A proline in a loop, just past the end of a strand, marks this site on the target, an antibiotic biosynthesis monooxygenase. The site also takes in several aspartates, a helical patch of phenylalanine and leucines, and a proline-rich loop. The binder is a nanobody, with residues numbered sequentially along each chain rather than by an antibody scheme. None of these designs has been made or assayed, so all structures and binding effects are predictions.

Target sequence: MYAFTQDVPIDAAFYQRIIDGLGDDVPDGLISHLAFELPDGGLRYVDVWESEAHWDRFSEERLHPVVHPLLAELLGAAPPEPPRTELSAVDHWGATGRTRPVRAAGS

Starting nanobody: EVQLLESGGGEVQPGGSLRLSCAASGFTLSIPGMSWYRQAPGKQREWVSVIVNEEFIYYAESVKGRFTISRDNAKNTLYLQMSSLRAEDTAVYYCTSLEHRVFVSPDEFKYWGQGTLVTVKP

Computed backbone of the complex, before any changes:
Amino acid sequence: MYAFTQDVPIDAAFYQRIIDGLGDDVPDGLISHLAFELPDGGLRYVDVWESEAHWDRFSEERLHPVVHPLLAELLGAAPPEPPRTELSAVDHWGATGRTRPVRAAGS
Amino acid sequence: EVQLLESGGGEVQPGGSLRLSCAASGFTLSIPGMSWYRQAPGKQREWVSVIVNEEFIYYAESVKGRFTISRDNAKNTLYLQMSSLRAEDTAVYYCTSLEHRVFVSPDEFKYWGQGTLVTVKP
Repeated sequence: MYAFTQDVPIDAAFYQRIIDGLGDDVPDGLISHLAFELPDGGLRYVDVWESEAHWDRFSEERLHPVVHPLLAELLGAAPPEPPRTELSAVDHWGATGRTRPVRAAGS
Repeated sequence: EVQLLESGGGEVQPGGSLRLSCAASGFTLSIPGMSWYRQAPGKQREWVSVIVNEEFIYYAESVKGRFTISRDNAKNTLYLQMSSLRAEDTAVYYCTSLEHRVFVSPDEFKYWGQGTLVTVKP
């Protein structure tokens, strides 16, 4: 399990353009994606993936090709992705049941 | 009315340092995303750096590791600390601002200062 939060400096309408560019197919290995509006603007994502490798493939192959051109129109170049804060999962409950995640060694 | 006024430009030797300032006034409620652009004679305008929401700071690859953008919200002033300056950094530097606190779509840098000249002598 690979879980993180990520704050991004875009509004919900900009986010919808990204979603429209990604299409309807749920990414392989995605467990949960939540996007919240922050009080002072921007969004907070909370993501859970089957593995970091699933996230890495999605970000490289699908996400970046959509996001980079949108930001390059404004900045003339694609900035690096906003930092992610990795989370150590303690527990996971879903509508279909509870799954106890495996903790990373050395935390 | 939003006004941006740059200062701190001048002549410097290669490897030298300068700090540019941008005094901002006329913003109403929130401090918008702000950026530095530059334009060398006969060249297209080039993005240099942006700061959004105090936390999202990005640099053009050509200046990364040499330039530092910062903002003092109490003084409504944007800074660009430039170090390890090279001849190719010679340009007029512009302070710019988005209309909003974060990127929106479509977006543009709506407000621009008059520019301040930085010359790196050979």

The proline is target P9. In the starting design, the first running best, it is surrounded by binder V52 and F56 from CDR2 and V102 and F103 from CDR3. Binder F103 and F109 reach the helical patch, assisted by framework residues Y37 and W47.

The first variant, F56M in CDR2, is predicted to weaken binding. The original phenyl ring lies against target P9 and P82, and with methionine the nanobody has no reliable placement. Aromatic faces pair well with proline rings, and a flexible chain probably makes a poor substitute.

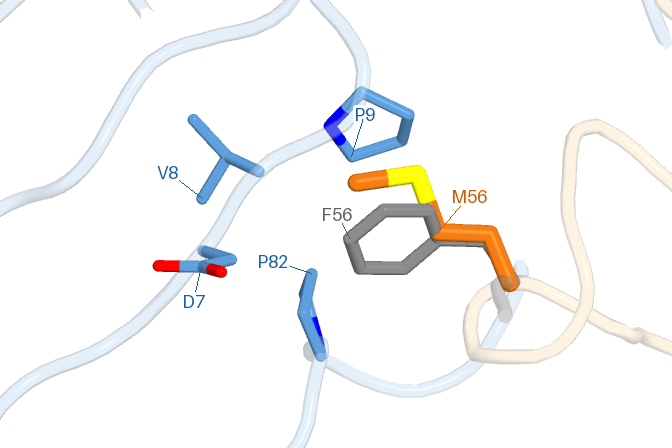
F56M is overlaid on the earlier design's pose, with the old side chain gray, the new one orange and target D7, V8, P9 and P82 blue. Each close-up shows one of several predicted models, with close polar atoms joined by dashes; a bond that most other predictions lack is treated as absent in the text.

F56V is a poorer predicted binder than the start. Its binding mode is uncertain, but valine, although hydrophobic, is presumably too short to cover the two target prolines that phenylalanine touches.

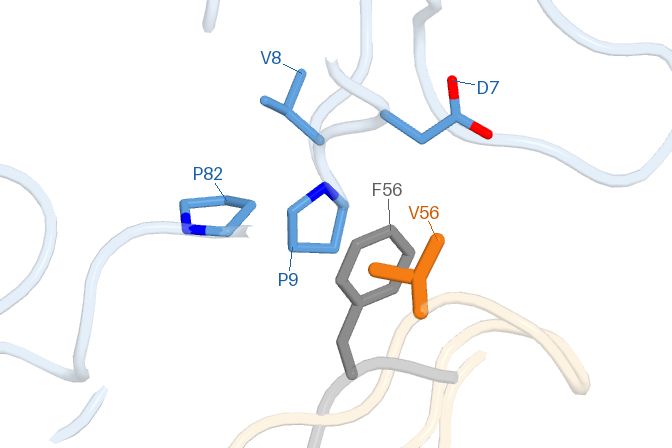
F56V is shown beside target D7, V8, P9 and P82.

With F56K, the modelled interaction gets weaker. Lysine could in principle pair with nearby target D7, yet no well-defined complex emerges. A charged tip apparently cannot make up for losing the ring against target P9 and P82.

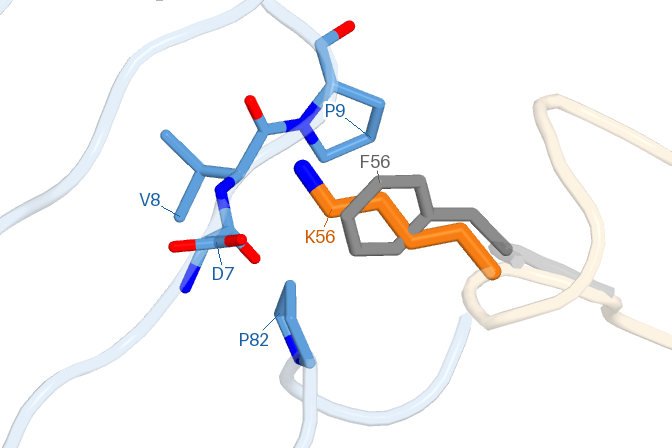
F56K is overlaid on the earlier pose near target D7, P9 and P82.

E55K, one position earlier in CDR2, is predicted to improve binding. The glutamate has no persistent partner, whereas lysine forms a salt bridge with target D7, despite also approaching the positive target R44. Binder W47 gains contact with target A77 as well. The benefit could come from the new ion pair or from removing an acid near an acid. E55K becomes the running best.

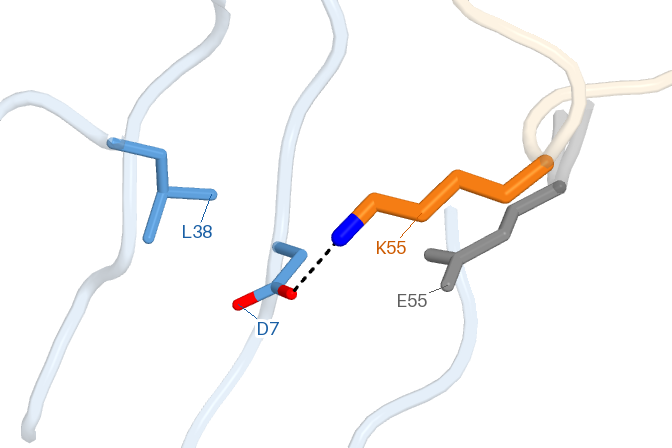
E55K is shown with target D7 and L38.

On that background, L98D in CDR3 is predicted to be very harmful. The binder leucine rests against target L74 in the helical patch, and the aspartate variant cannot be placed with confidence. The likely cost is twofold: a hydrophobic contact disappears, and a carboxylate faces a surface that cannot replace its bound water.

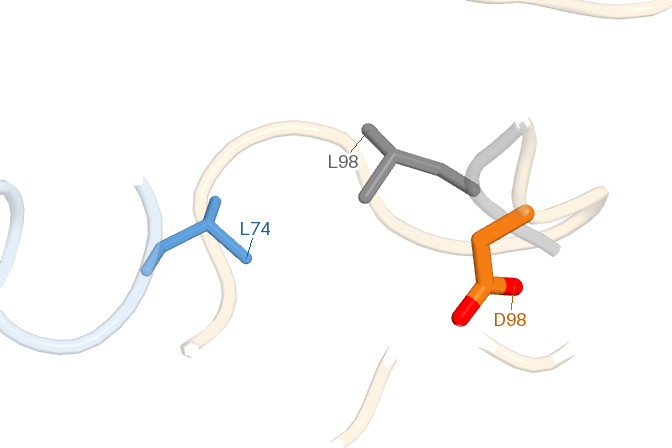
L98D is overlaid on the earlier pose beside target L74.

F56I is predicted to impair binding. In the running best, binder F56 lies along target D7, V8 and P9, while isoleucine reaches only P9. Other contacts go too: binder K55 loses its salt bridge, N53 a hydrogen bond to the target G41 backbone, and V102 its contact with target D11. The ring thus seems to help seat its neighbours.

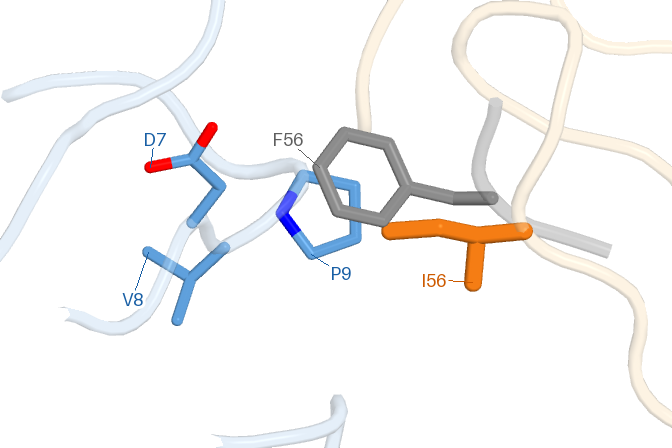
F56I is shown against target D7, V8 and P9.

The CDR3 mutation V102S makes the modelled interaction much weaker. Valine nestles among target P9, I10, D11 and G41, where two loops meet, and serine leaves the complex poorly defined. A small polar side chain probably fails to fill that niche.

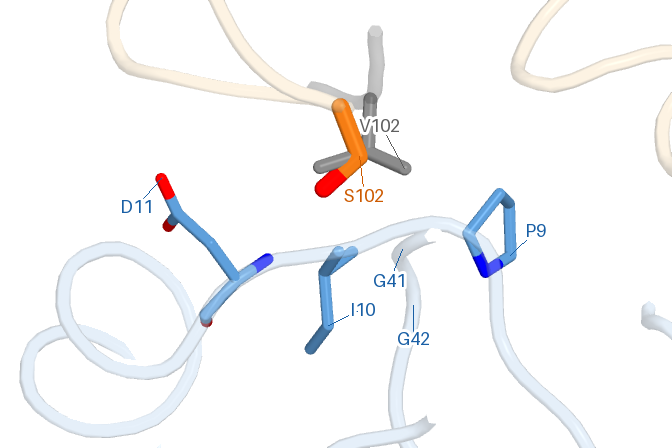
V102S is shown among target P9, I10, D11, G41 and G42.

S105Q, further along CDR3, is predicted to be harmless but no help. Glutamine still touches target F14 and R17, though it lacks serine's hydrogen bond to R17. Elsewhere, binder K55 settles against target D7, and binder Y37 loses its hydrogen bond to the target L74 backbone. The position appears to have room for a longer polar group, but the running best keeps serine.

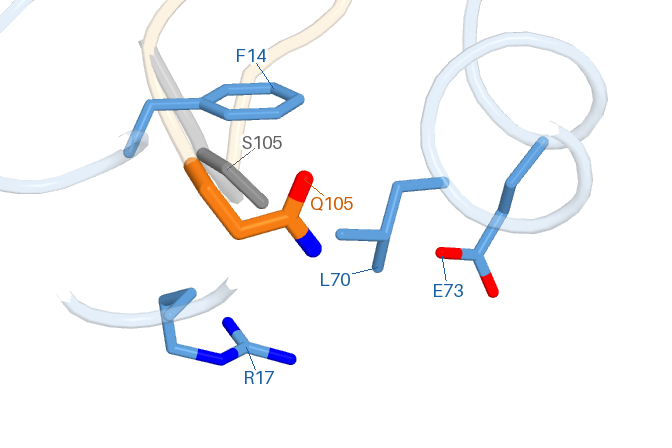
S105Q is shown with target F14, R17, L70 and E73.

F56L is a far poorer predicted binder than the running best. No dependable arrangement replaces the ring's contacts with target D7, V8 and P9. Taken with the other substitutions here, this suggests that a broad, flat face matters beyond hydrophobicity alone.

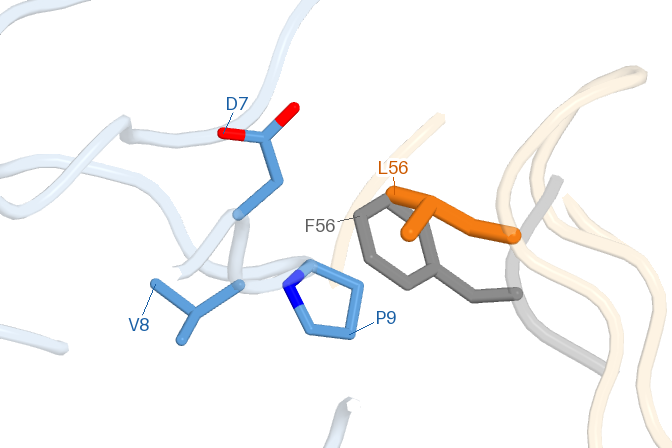
F56L is shown next to target D7, V8 and P9.

K55G leaves predicted binding about the same. Glycine gives up the salt bridge to target D7 but also removes the like charge near target R44, while binder F56 loses contact with target V8. Since glycine does as well as lysine, the gain from E55K probably owes most to removing the glutamate. The running best retains K55.

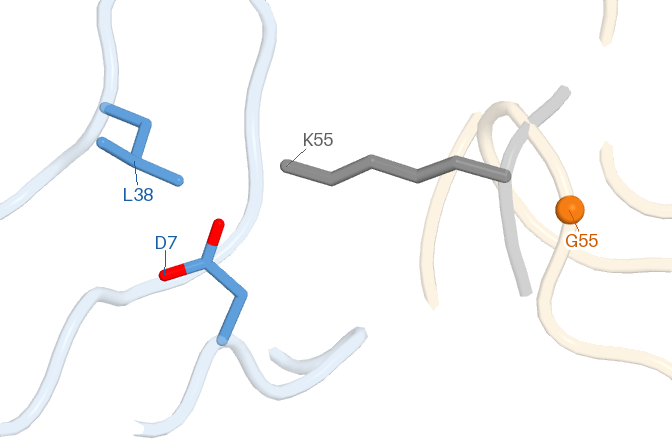
K55G is shown with target D7 and L38.

F109G, near the end of CDR3, is predicted to weaken binding sharply. The phenylalanine covers target L74 and L75, and without it the nanobody finds no convincing position. Glycine offers those leucines no side chain and may also loosen the binder loop.

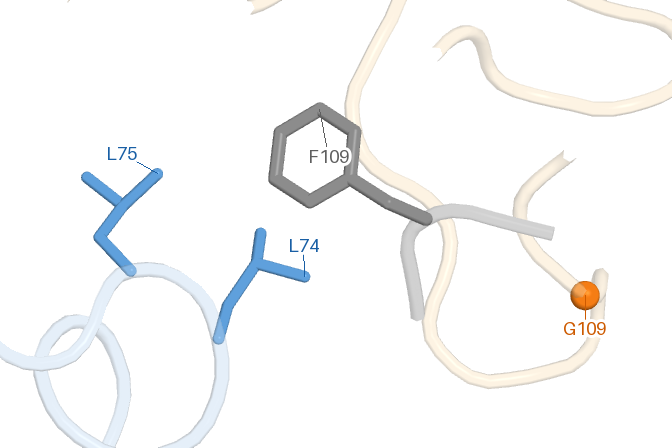
F109G is overlaid on the earlier pose beside target L74 and L75.

V102R is predicted to impair binding severely. Valine's fit against target P9, I10, D11 and G41 gives way to an uncertain complex, even though D11 might seem a natural partner for arginine. With serine also faring badly, the niche appears to need a compact nonpolar group.

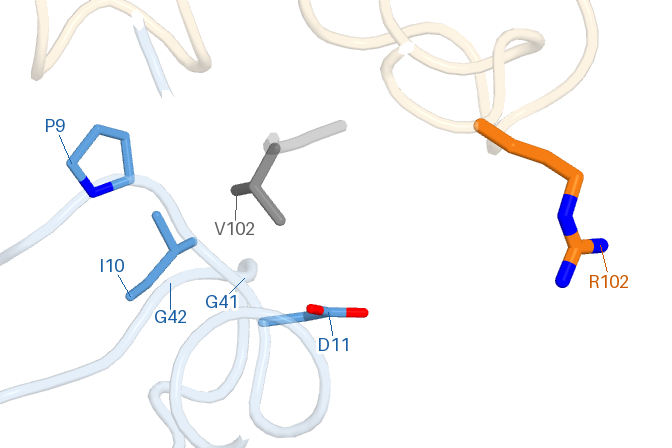
V102R is overlaid on the earlier pose among target P9, I10, D11, G41 and G42.

With Y58R in CDR2, the modelled interaction gets far weaker. Tyrosine leans on target P9 and P79, whereas the arginine variant has no trustworthy binding geometry. As at binder position 56, an aromatic ring likely suits the prolines better than a long charged chain does.

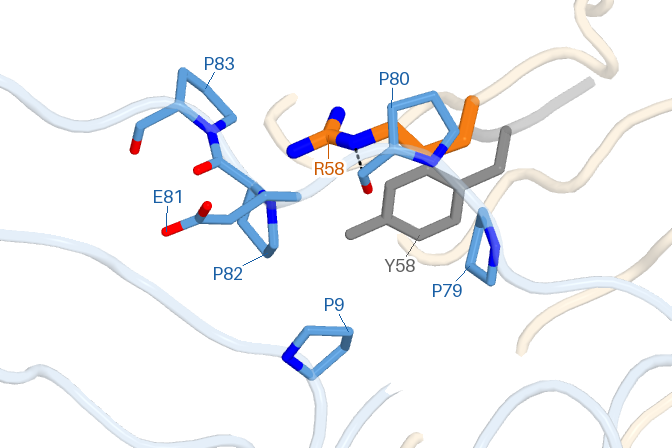
Y58R is shown with target P9, P79, P80 and P82.

F56K, now made in the presence of K55, is predicted to be very harmful. It removes the ring from target D7, V8 and P9 and again leaves the placement unresolved. The drop is larger than it is from the start, perhaps because the running best has more to lose, though the contacts do not settle this.

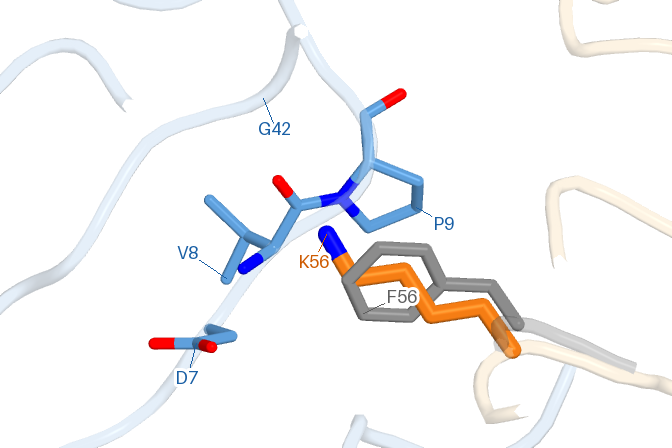
F56K is overlaid on the earlier pose near target D7, V8, P9 and G42.

V52Y in CDR2 is predicted to weaken binding. Valine touches target P9, and the tyrosine variant lacks a clear binding mode. Several binder side chains already crowd around this proline, so there may be no space for another ring.

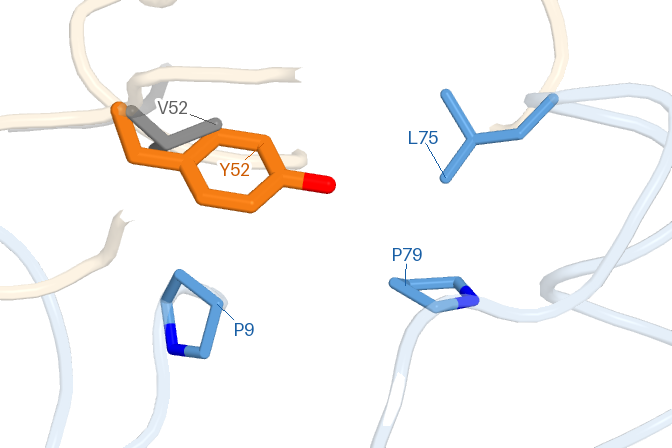
V52Y is shown with target P9, L75 and P79.

F103M in CDR3 is a much poorer predicted binder. Binder F103 makes main-chain hydrogen bonds with the backbone of target P9 and D11, while its side chain sits among target P9, F14, L71, L74 and L75. Methionine yields no reliable complex. Its slender, flexible chain may fill this hydrophobic pocket too loosely to hold the loop in register.

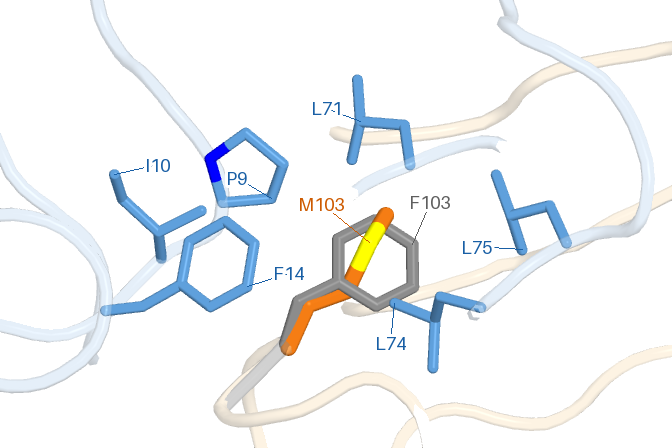
F103M is shown among target P9, I10, F14, L71, L74 and L75.

V104S, at the next CDR3 position, is predicted to strengthen binding. Valine merely rests against target D11, whereas serine forms a hydrogen bond with it. A hydroxyl is plausibly the better neighbour for an aspartate, enough to outweigh the loss of binder Y37's hydrogen bond to target L74 and of binder S105's contact with target F14. The running best is now E55K/V104S.

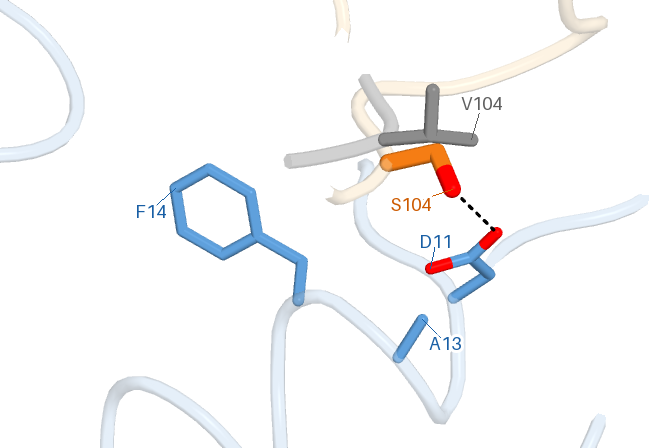
V104S is shown with target D11, A13 and F14.

F103L is predicted to be roughly neutral. Leucine preserves the backbone pairing with target P9 and D11 and still touches target P9, I10, F14 and L74, although it no longer reaches L71 or L75. Binder W47, V102 and F109 lose contact with target L75, P9 and L74 respectively, while binder S105 regains target F14. A branched hydrophobe seems able to brace this pocket where methionine cannot, so aromaticity looks optional. F103 stays in the running best.

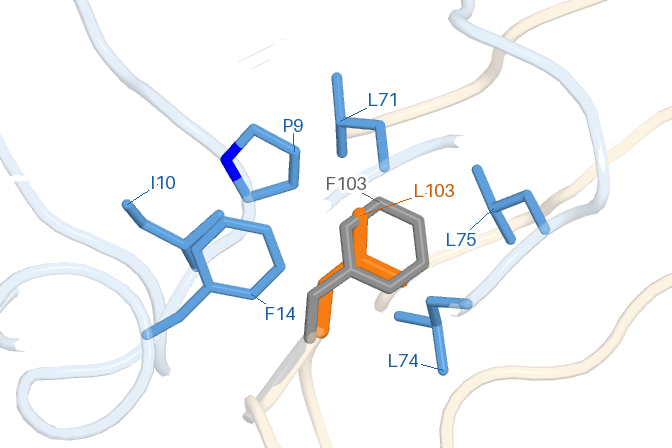
F103L is shown among target P9, I10, F14, L71, L74 and L75.

N53A in CDR2 is predicted to improve binding greatly. In the running best, asparagine hydrogen-bonds to the backbone of target D40, while alanine only grazes D40 and G41. Binder S105 recovers contact with target F14, but binder W47 leaves target L75, and binder V52 and V102 leave target P9. These contacts do not explain so large a gain. Possibly a small side chain fits more easily beside the target loop and avoids the cost of dehydrating an amide. The mutation is carried forward.

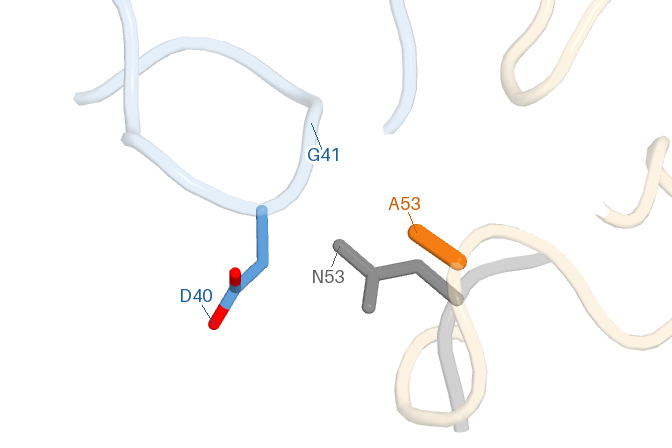
N53A is shown beside target D40 and G41.

The best design overall is N53A/E55K/V104S, a far better predicted binder than the start, with a confidently modelled interface.

Final nanobody: EVQLLESGGGEVQPGGSLRLSCAASGFTLSIPGMSWYRQAPGKQREWVSVIVAEKFIYYAESVKGRFTISRDNAKNTLYLQMSSLRAEDTAVYYCTSLEHRVFSSPDEFKYWGQGTLVTVKP

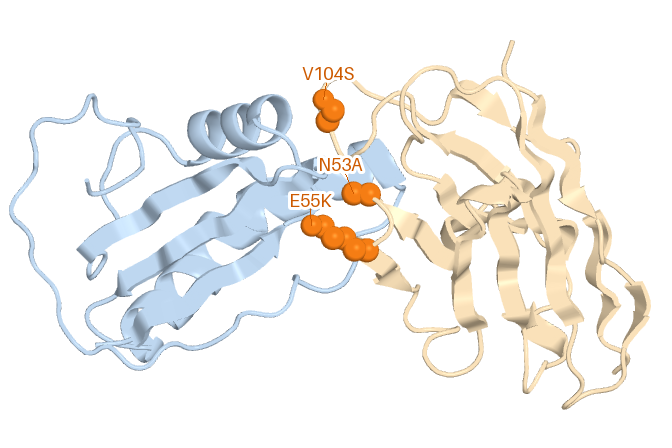
The whole final complex is shown with the target pale blue, the binder pale orange and the side chains that differ from the start as orange spheres.

The predictions favor a binder that encloses target P9 and covers the adjoining helical patch. In CDR2, that means aromatic rings: F56 along target D7, V8 and P9, and Y58 against target P9, P79 and P80. In CDR3, it means a compact valine at 102 and phenylalanine or leucine at 103, whose backbone pairs with target P9 and D11. Hydrophobic L98 and F109 cover target L74 and L75, while framework Y37 and W47 extend the modelled interface over target L75, A77 and P79.

Around this core, the predictions favor alanine at binder position 53, lysine or glycine over glutamate at 55, and a small hydrogen-bond donor at 104 facing target D11. Binder position 105 accepts serine or glutamine. They disfavor nonaromatic replacements at 56, charged residues in place of the core's hydrophobic contacts, a bulky ring at 52, serine at 102, methionine at 103 and loss of the side chain at 109.